# Edits to a minibinder against a YqgE/AlgH family protein

The target was a YqgE/AlgH family protein from Bacteroidota.

Target sequence: MKAGQFIHASSLLDDSIFEKAVIFITEYNAKGAMGFIVNRQFPRGLTELEEFRHGLPFPLYEGGPVDQEHLFFVHQRPDLVPGGTPVTEKLYYGGDFKTAVAQINKRVLTGQDIKIFIGYCGWDQGELEAEIAEGSWTVTDSEVLFT

Starting binder: MRRLSVSSYLQLYRAFKRILKEYFSDEEIEKAKESFRDFFKEVLLELNSGKLTEEEFYDEVYEFIREVKKQ

The two are predicted to dock like this:
Amino acid sequence: MKAGQFIHASSLLDDSIFEKAVIFITEYNAKGAMGFIVNRQFPRGLTELEEFRHGLPFPLYEGGPVDQEHLFFVHQRPDLVPGGTPVTEKLYYGGDFKTAVAQINKRVLTGQDIKIFIGYCGWDQGELEAEIAEGSWTVTDSEVLFT
Amino acid sequence: MRRLSVSSYLQLYRAFKRILKEYFSDEEIEKAKESFRDFFKEVLLELNSGKLTEEEFYDEVYEFIREVKKQ
Repeated sequence: MKAGQFIHASSLLDDSIFEKAVIFITEYNAKGAMGFIVNRQFPRGLTELEEFRHGLPFPLYEGGPVDQEHLFFVHQRPDLVPGGTPVTEKLYYGGDFKTAVAQINKRVLTGQDIKIFIGYCGWDQGELEAEIAEGSWTVTDSEVLFT
Repeated sequence: MRRLSVSSYLQLYRAFKRILKEYFSDEEIEKAKESFRDFFKEVLLELNSGKLTEEEFYDEVYEFIREVKKQ
């Protein structure tokens, strides 16, 4: 298990808030893990938030239950968005969001380059490993975040 | 402010399901599963924000069950 992999909720999680969730893992280390649900588009877009109301519409995803007061993002354009943390050779977590939104409004960043999340998923040390071992999640390597 | 790990969410969800089975049949739970899920999501947000203690979380669960049974 490493950052850049996906996990899929098994049927053991049916009827939970994680039912059928696909989570992209952005951090996996001795202190725990962090990731975002990538298959749950939020019903409202970026311009329905007051701060961004004058820009272009852009989809938001329900990334997880933690810190739903804030937006997070993953992208593959470090040439356009500075300050991100590498997740893989091509993918970055976070960075200068004001710049990212400006690049969206210029139409040089698209949904093929960036996903924006409301909240995140977190695991404390050892928890994700235990959940995988009990069969709650299946790890996959064959998926991509952007096509 | 507060962080509730995925594991903690799942533990509380399993406790919620166990309590529901004490008061509702499997058929009743299946018919109302969206409502039970929506309630659980809401009360977990309150727990995660610090508006509720874990004891108060369970109090809200039993109060919800009482309200559902009145209908």

All structures and binding changes described here were computed predictions, not laboratory measurements.

## M to R at position 1

M1, in the binder's opening loop, had no steady target contact. The candidate came out level in the prediction, and the starting design remained the reference. R1 found no partner either, although binder R3 gained a salt bridge to target D67.

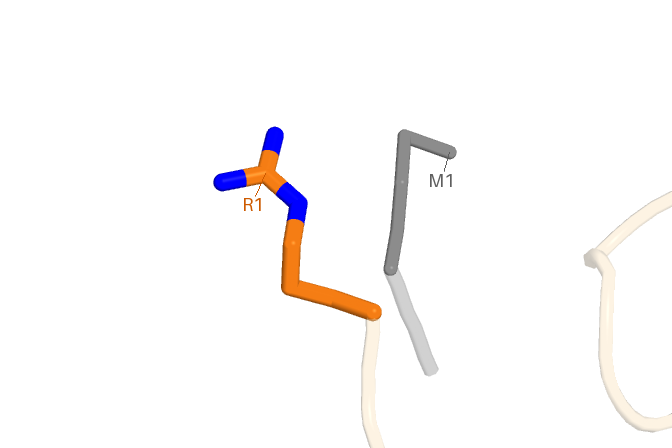
M to R at position 1, with the old binder overlaid on the new pose, the old side chain gray, the new one orange and no target residue (blue in other close-ups) near enough to draw. In every panel, a dashed line is a polar contact in that particular model; the text counts only contacts that most of the models share.

## S to L at position 7, Y to M at position 9

In the binder's first helix, S7 lay against target E127 and hydrogen-bonded to E131, while Y9 touched target I17 and P65. The predicted effect was strongly negative, and both edits were dropped. No reliable binding arrangement emerged. Leucine lacks serine's hydroxyl, a plausible cause, but the edits were not separated.

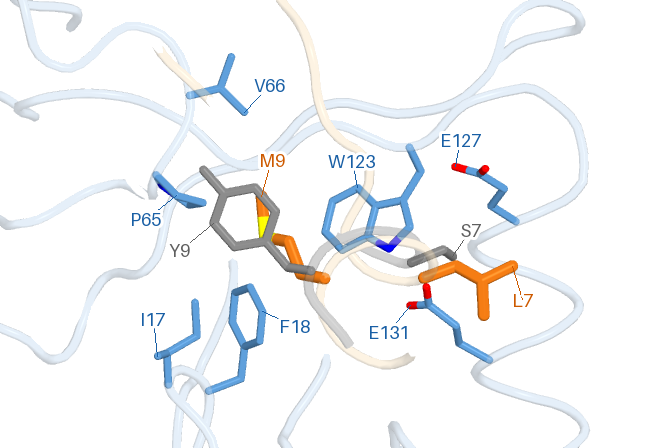
The edits at positions 7 and 9, with target I17, P65, E127 and E131.

## S to T at position 5

The binder's loop residue S5 hydrogen-bonded to target E127. Predicted binding was essentially unchanged, so the reference stood. T5 kept the bond and added packing against target G122, W123, D124 and E127, without evident benefit here.

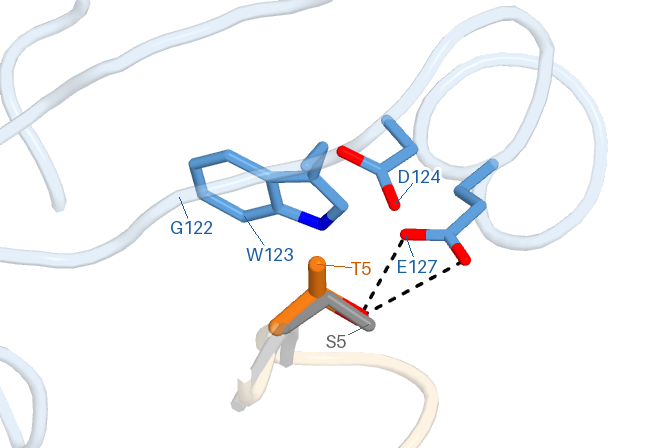
S to T at position 5, with target G122, W123, D124 and E127.

## M to R at position 1, Y to F at position 13

Binder M1 had no steady partner; Y13, in the first helix, rested on target D15 and S16 and hydrogen-bonded to the D15 backbone. This candidate came out ahead in the prediction and became the reference. F13 kept the packing without the bond. Since R1 alone had been neutral, removing the hydroxyl probably helped, though the contacts did not show why.

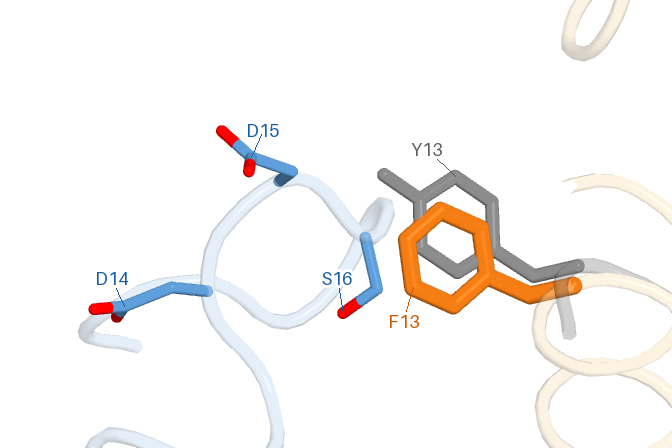
Y to F at position 13, with target D14, D15 and S16.

## V to F at position 6, L to F at position 10

In the binder's first helix, V6 nestled against target F18, C121 and W123, with a backbone hydrogen bond to G122. Binder L10 touched target L13 and F18. The pair fell far behind in the prediction and was discarded. The complex could not be modelled confidently, perhaps because the rings crowded this hydrophobic patch.

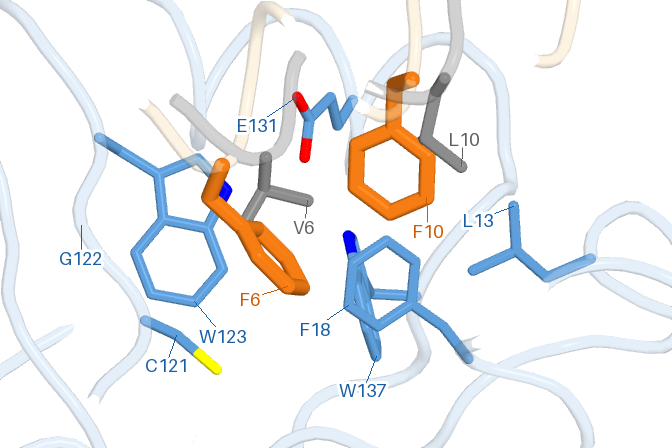
The phenylalanines at positions 6 and 10, with target L13, F18, C121 and W123.

## S to A at position 5, N to V at position 48

Binder S5 bonded to target E127, and N48, in the second helix, grazed target P65. The predicted effect was negative, leaving the reference in place. A5 only brushed target G122 and E127, and V48 had no steady contact. Elsewhere, binder L10 gained target E131 while binder K41 lost target I17. The missing hydroxyl at position 5 was a likely but unisolated cause.

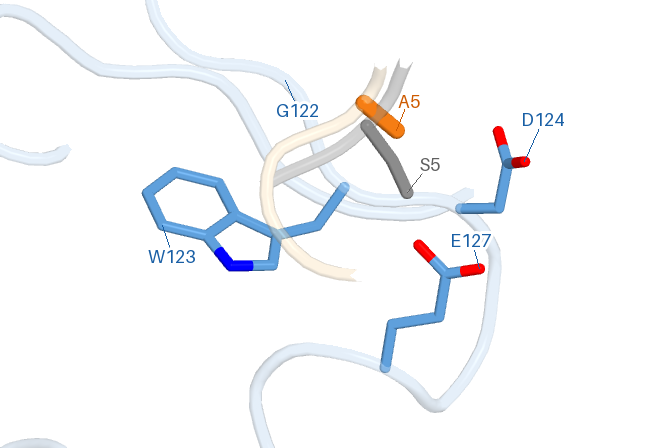
S to A at position 5, with target G122, W123, D124 and E127.

## K to M at position 17, K to R at position 33

Binder K17, in the first helix, skimmed target D14; K33, in the second, formed a salt bridge with target D15. The prediction hardly moved, and neither edit was kept. M17 had no steady partner, and binder K41 lost target I17. R33, still positively charged, preserved the bridge and added packing against D15.

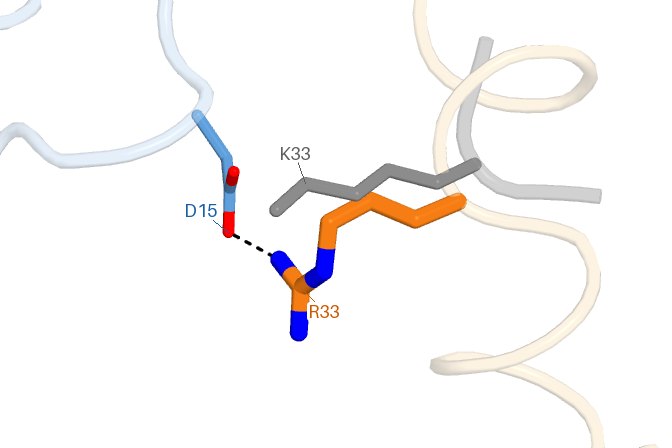
K to R at position 33, with target D15.

## R to I at position 3, L to F at position 10

In the reference, binder R3 touched target V66 and Y120 and formed a salt bridge with D124, while binder L10 met target L13 and F18. The candidate came out far behind in the prediction and was dropped. Its placement was uncertain. This second setback involving F10 suggested limited room there, although the lost charge could also have mattered.

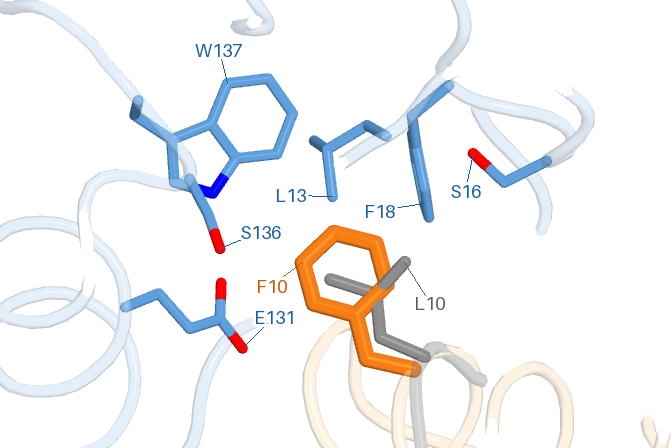
L to F at position 10, with target L13, F18 and W137.

## V to W at position 6, R to G at position 14

Binder V6 sat against target F18, C121 and W123; R14, further along the helix, just reached target E134. A large negative effect was predicted, so the reference stayed. No dependable complex was modelled. Tryptophan may have been too bulky, and glycine may have loosened the helix.

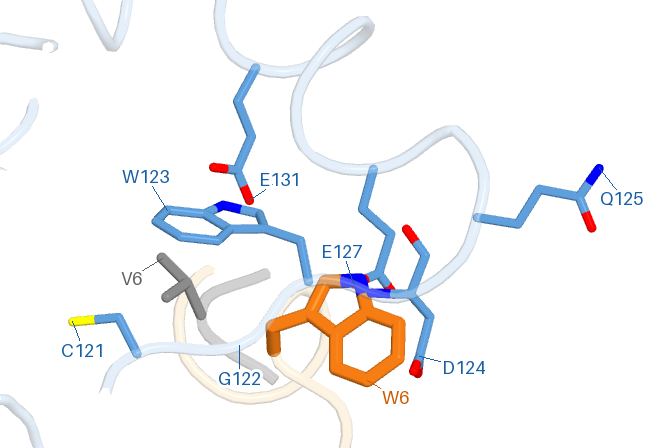
V to W at position 6, laid onto the earlier pose, with target C121, G122 and W123.

## R to K at position 18, L to A at position 45

Binder R18, in the first helix, had no steady contact, and L45, in the second, brushed target Q68. The candidate tied with the reference in the prediction and was not adopted. Neither new residue engaged the target consistently, suggesting that both positions were peripheral.

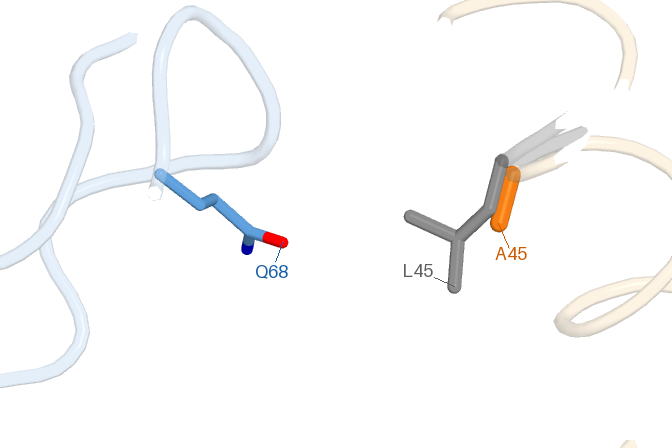
L to A at position 45, with target Q68.

## V to A at position 6, K to E at position 33

Binder V6 occupied the patch around target F18, and binder K33 paired with target D15. The predicted effect was sharply negative, and the edits were discarded. The binder's position became uncertain. Alanine could have underfilled the patch, glutamate could have repelled D15, or both.

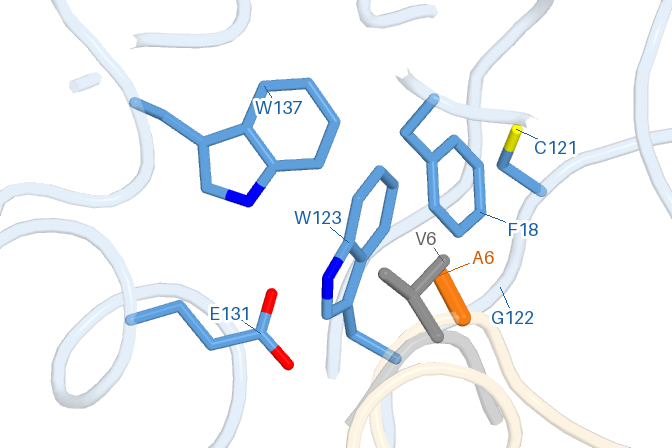
V to A at position 6, with target F18, C121 and W123.

## S to V at position 7, K to R at position 17

Binder S7 touched target E127 and bonded to E131, whereas binder K17 only grazed target D14. The prediction put this pair far behind, and the reference held. No trustworthy arrangement resulted. Since position 17 had tolerated methionine, suspicion fell on placing another nonpolar side chain at position 7, beside the target's glutamates.

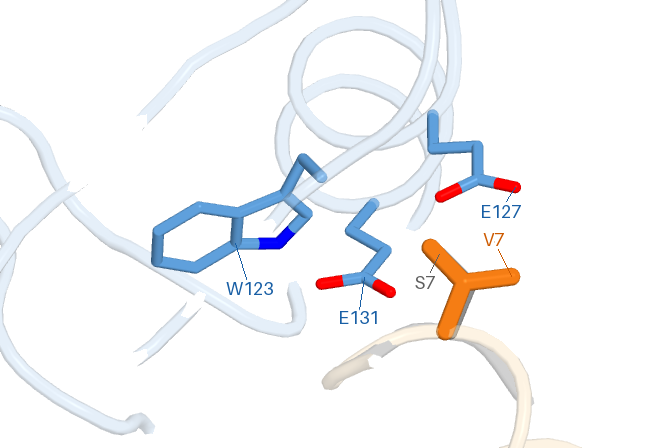
S to V at position 7, with target W123, E127 and E131.

## S to T at position 5

Binder S5 still bonded to target E127, now in a design carrying R1 and F13. Here the predicted effect was positive, and the candidate became the reference. T5 kept the bond and packed against target G122, W123, D124 and E127. Binder R37 lost its bridge to target E19, and binder K41 lost target I17. The added methyl may have improved the fit, but T5's identical contacts in the earlier, neutral candidate left the difference unexplained.

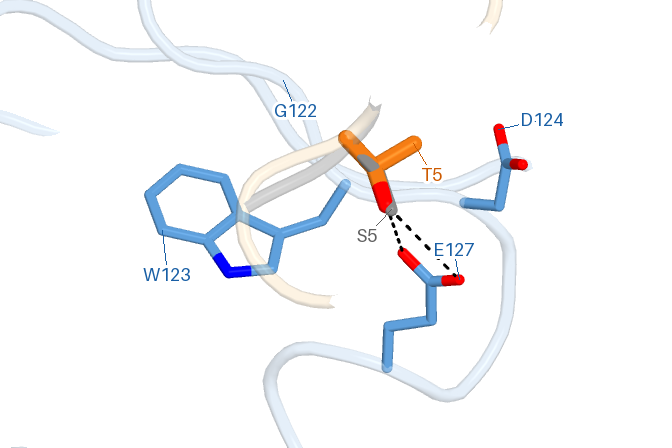
S to T at position 5, with target G122, W123, D124 and E127.

## R to F at position 3

In this reference, binder R3 only skimmed target D124. The edit came out behind in the prediction and was dropped. F3 lay against target V66 and D67, but that packing perhaps could not replace a positive charge near the target's aspartates.

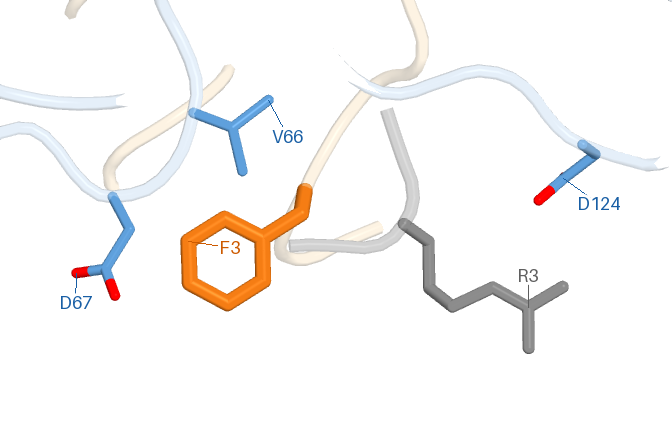
R to F at position 3, with target V66, D67 and D124.

## V to R at position 6, F to Y at position 13

Binder V6 contacted target F18, C121 and W123, and binder F13 rested on target D15 and S16. The candidate trailed far behind in the prediction and was set aside. Its binding arrangement was unresolved. Y13 had been accommodated in the starting design, so a long, charged arginine in the hydrophobic patch was the likelier problem.

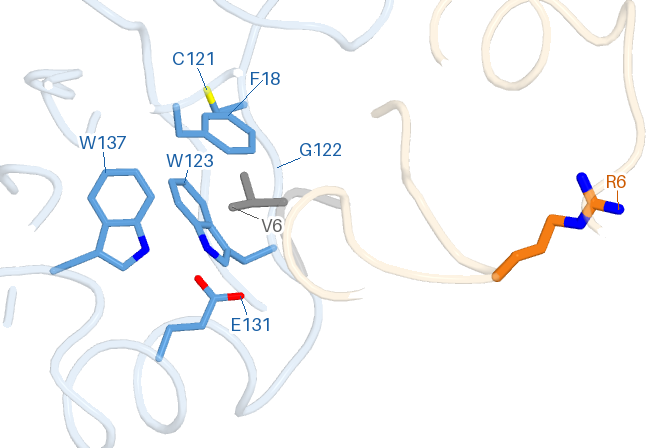
V to R at position 6, laid onto the earlier pose, with target F18, C121 and W123.

## R to Y at position 14, R to K at position 37

Binder R14 now had a salt bridge to target E134 and a hydrogen bond to S136. Binder R37, in the second helix, paired with target D15. Together the edits came out ahead in the prediction and made the new reference. Y14 only brushed target L12, L13 and S136, while K37 packed against D15 and bridged both D15 and E19. Lysine may have suited this acidic loop better, but neither edit was tested alone.

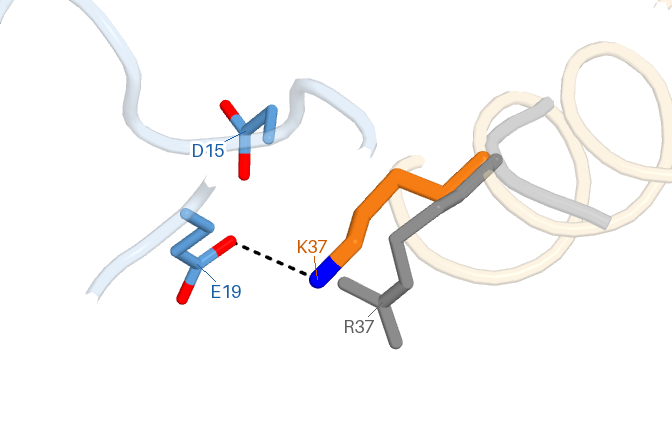
R to K at position 37, with target D15 and E19.

## V to Y at position 6

Binder V6 still met target F18, C121 and W123, its backbone bonded to G122. The predicted effect was strongly negative, so valine stayed. No confident complex formed in the model. This lone edit showed that position 6 could account for such a loss, probably because a ring did not fit.

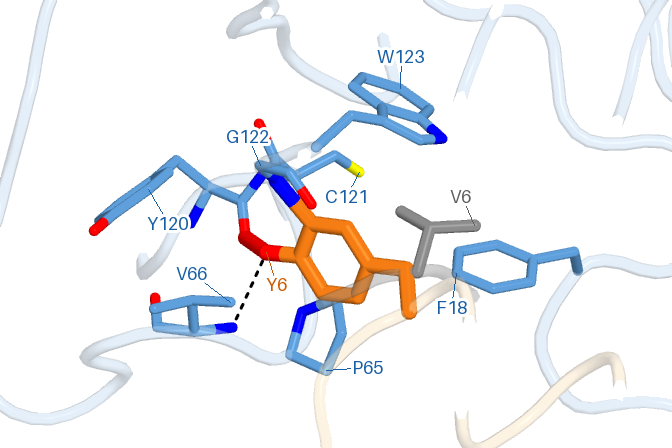
V to Y at position 6, with target F18, C121, G122 and W123.

## Y to H at position 9, K to R at position 33

Binder Y9 touched target I17, F18 and P65, and binder K33 bridged to target D15. This candidate came out ahead in the prediction and replaced the reference. The smaller H9 ring kept the same partners, and R33 added packing to its bridge, while binder N48 lost a hydrogen bond to the target's P65 backbone. R33 had brought no gain alongside M17, hinting at histidine's role without isolating it.

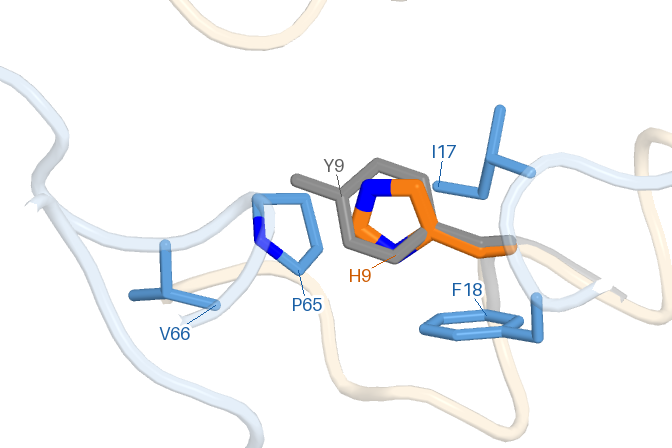
Y to H at position 9, with target I17, F18, P65 and V66.

## The resulting design and the target's preferences

That last reference was the best overall, far ahead of the start in the prediction and with a confidently modelled interface. It carried R1, T5, H9, F13, Y14, R33 and K37.

Final binder: RRRLTVSSHLQLFYAFKRILKEYFSDEEIEKARESFKDFFKEVLLELNSGKLTEEEFYDEVYEFIREVKKQ

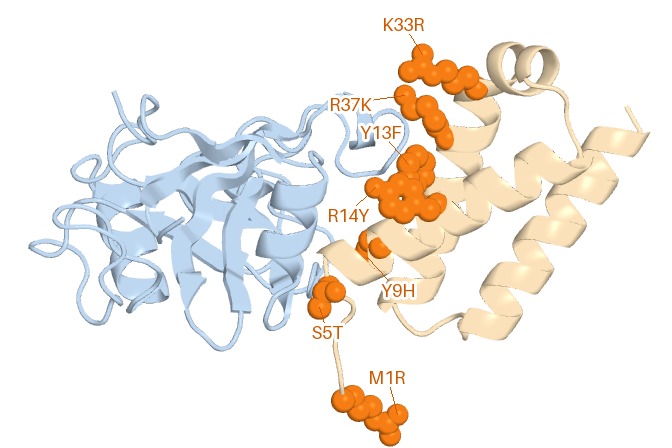
The final complex, with the target pale blue, the binder pale orange and side chains that differ from the start as orange spheres.

The predictions favored a compact hydrophobic center: binder V6 against target F18, C121 and W123, with its backbone bonded to G122, and binder L10 against target L13 and F18. Beside it, they favored small hydroxyl residues, T5 and S7, facing target E127 and E131. Rings suited the flanks, with binder H9 on target I17, F18 and P65, and binder F13 on target D15 and S16.

Positive charges were favored near the target's acidic residues: binder R33 and K37 at D15, with K37 also reaching E19, and binder R2 and R3 near D124, where R2 held the final salt bridge.

The clearest things to avoid were tyrosine at binder position 6 and phenylalanine at position 3. Evidence from paired edits also argued against other replacements for V6, phenylalanine at position 10, nonpolar residues at positions 5 and 7, and a negative charge at position 33.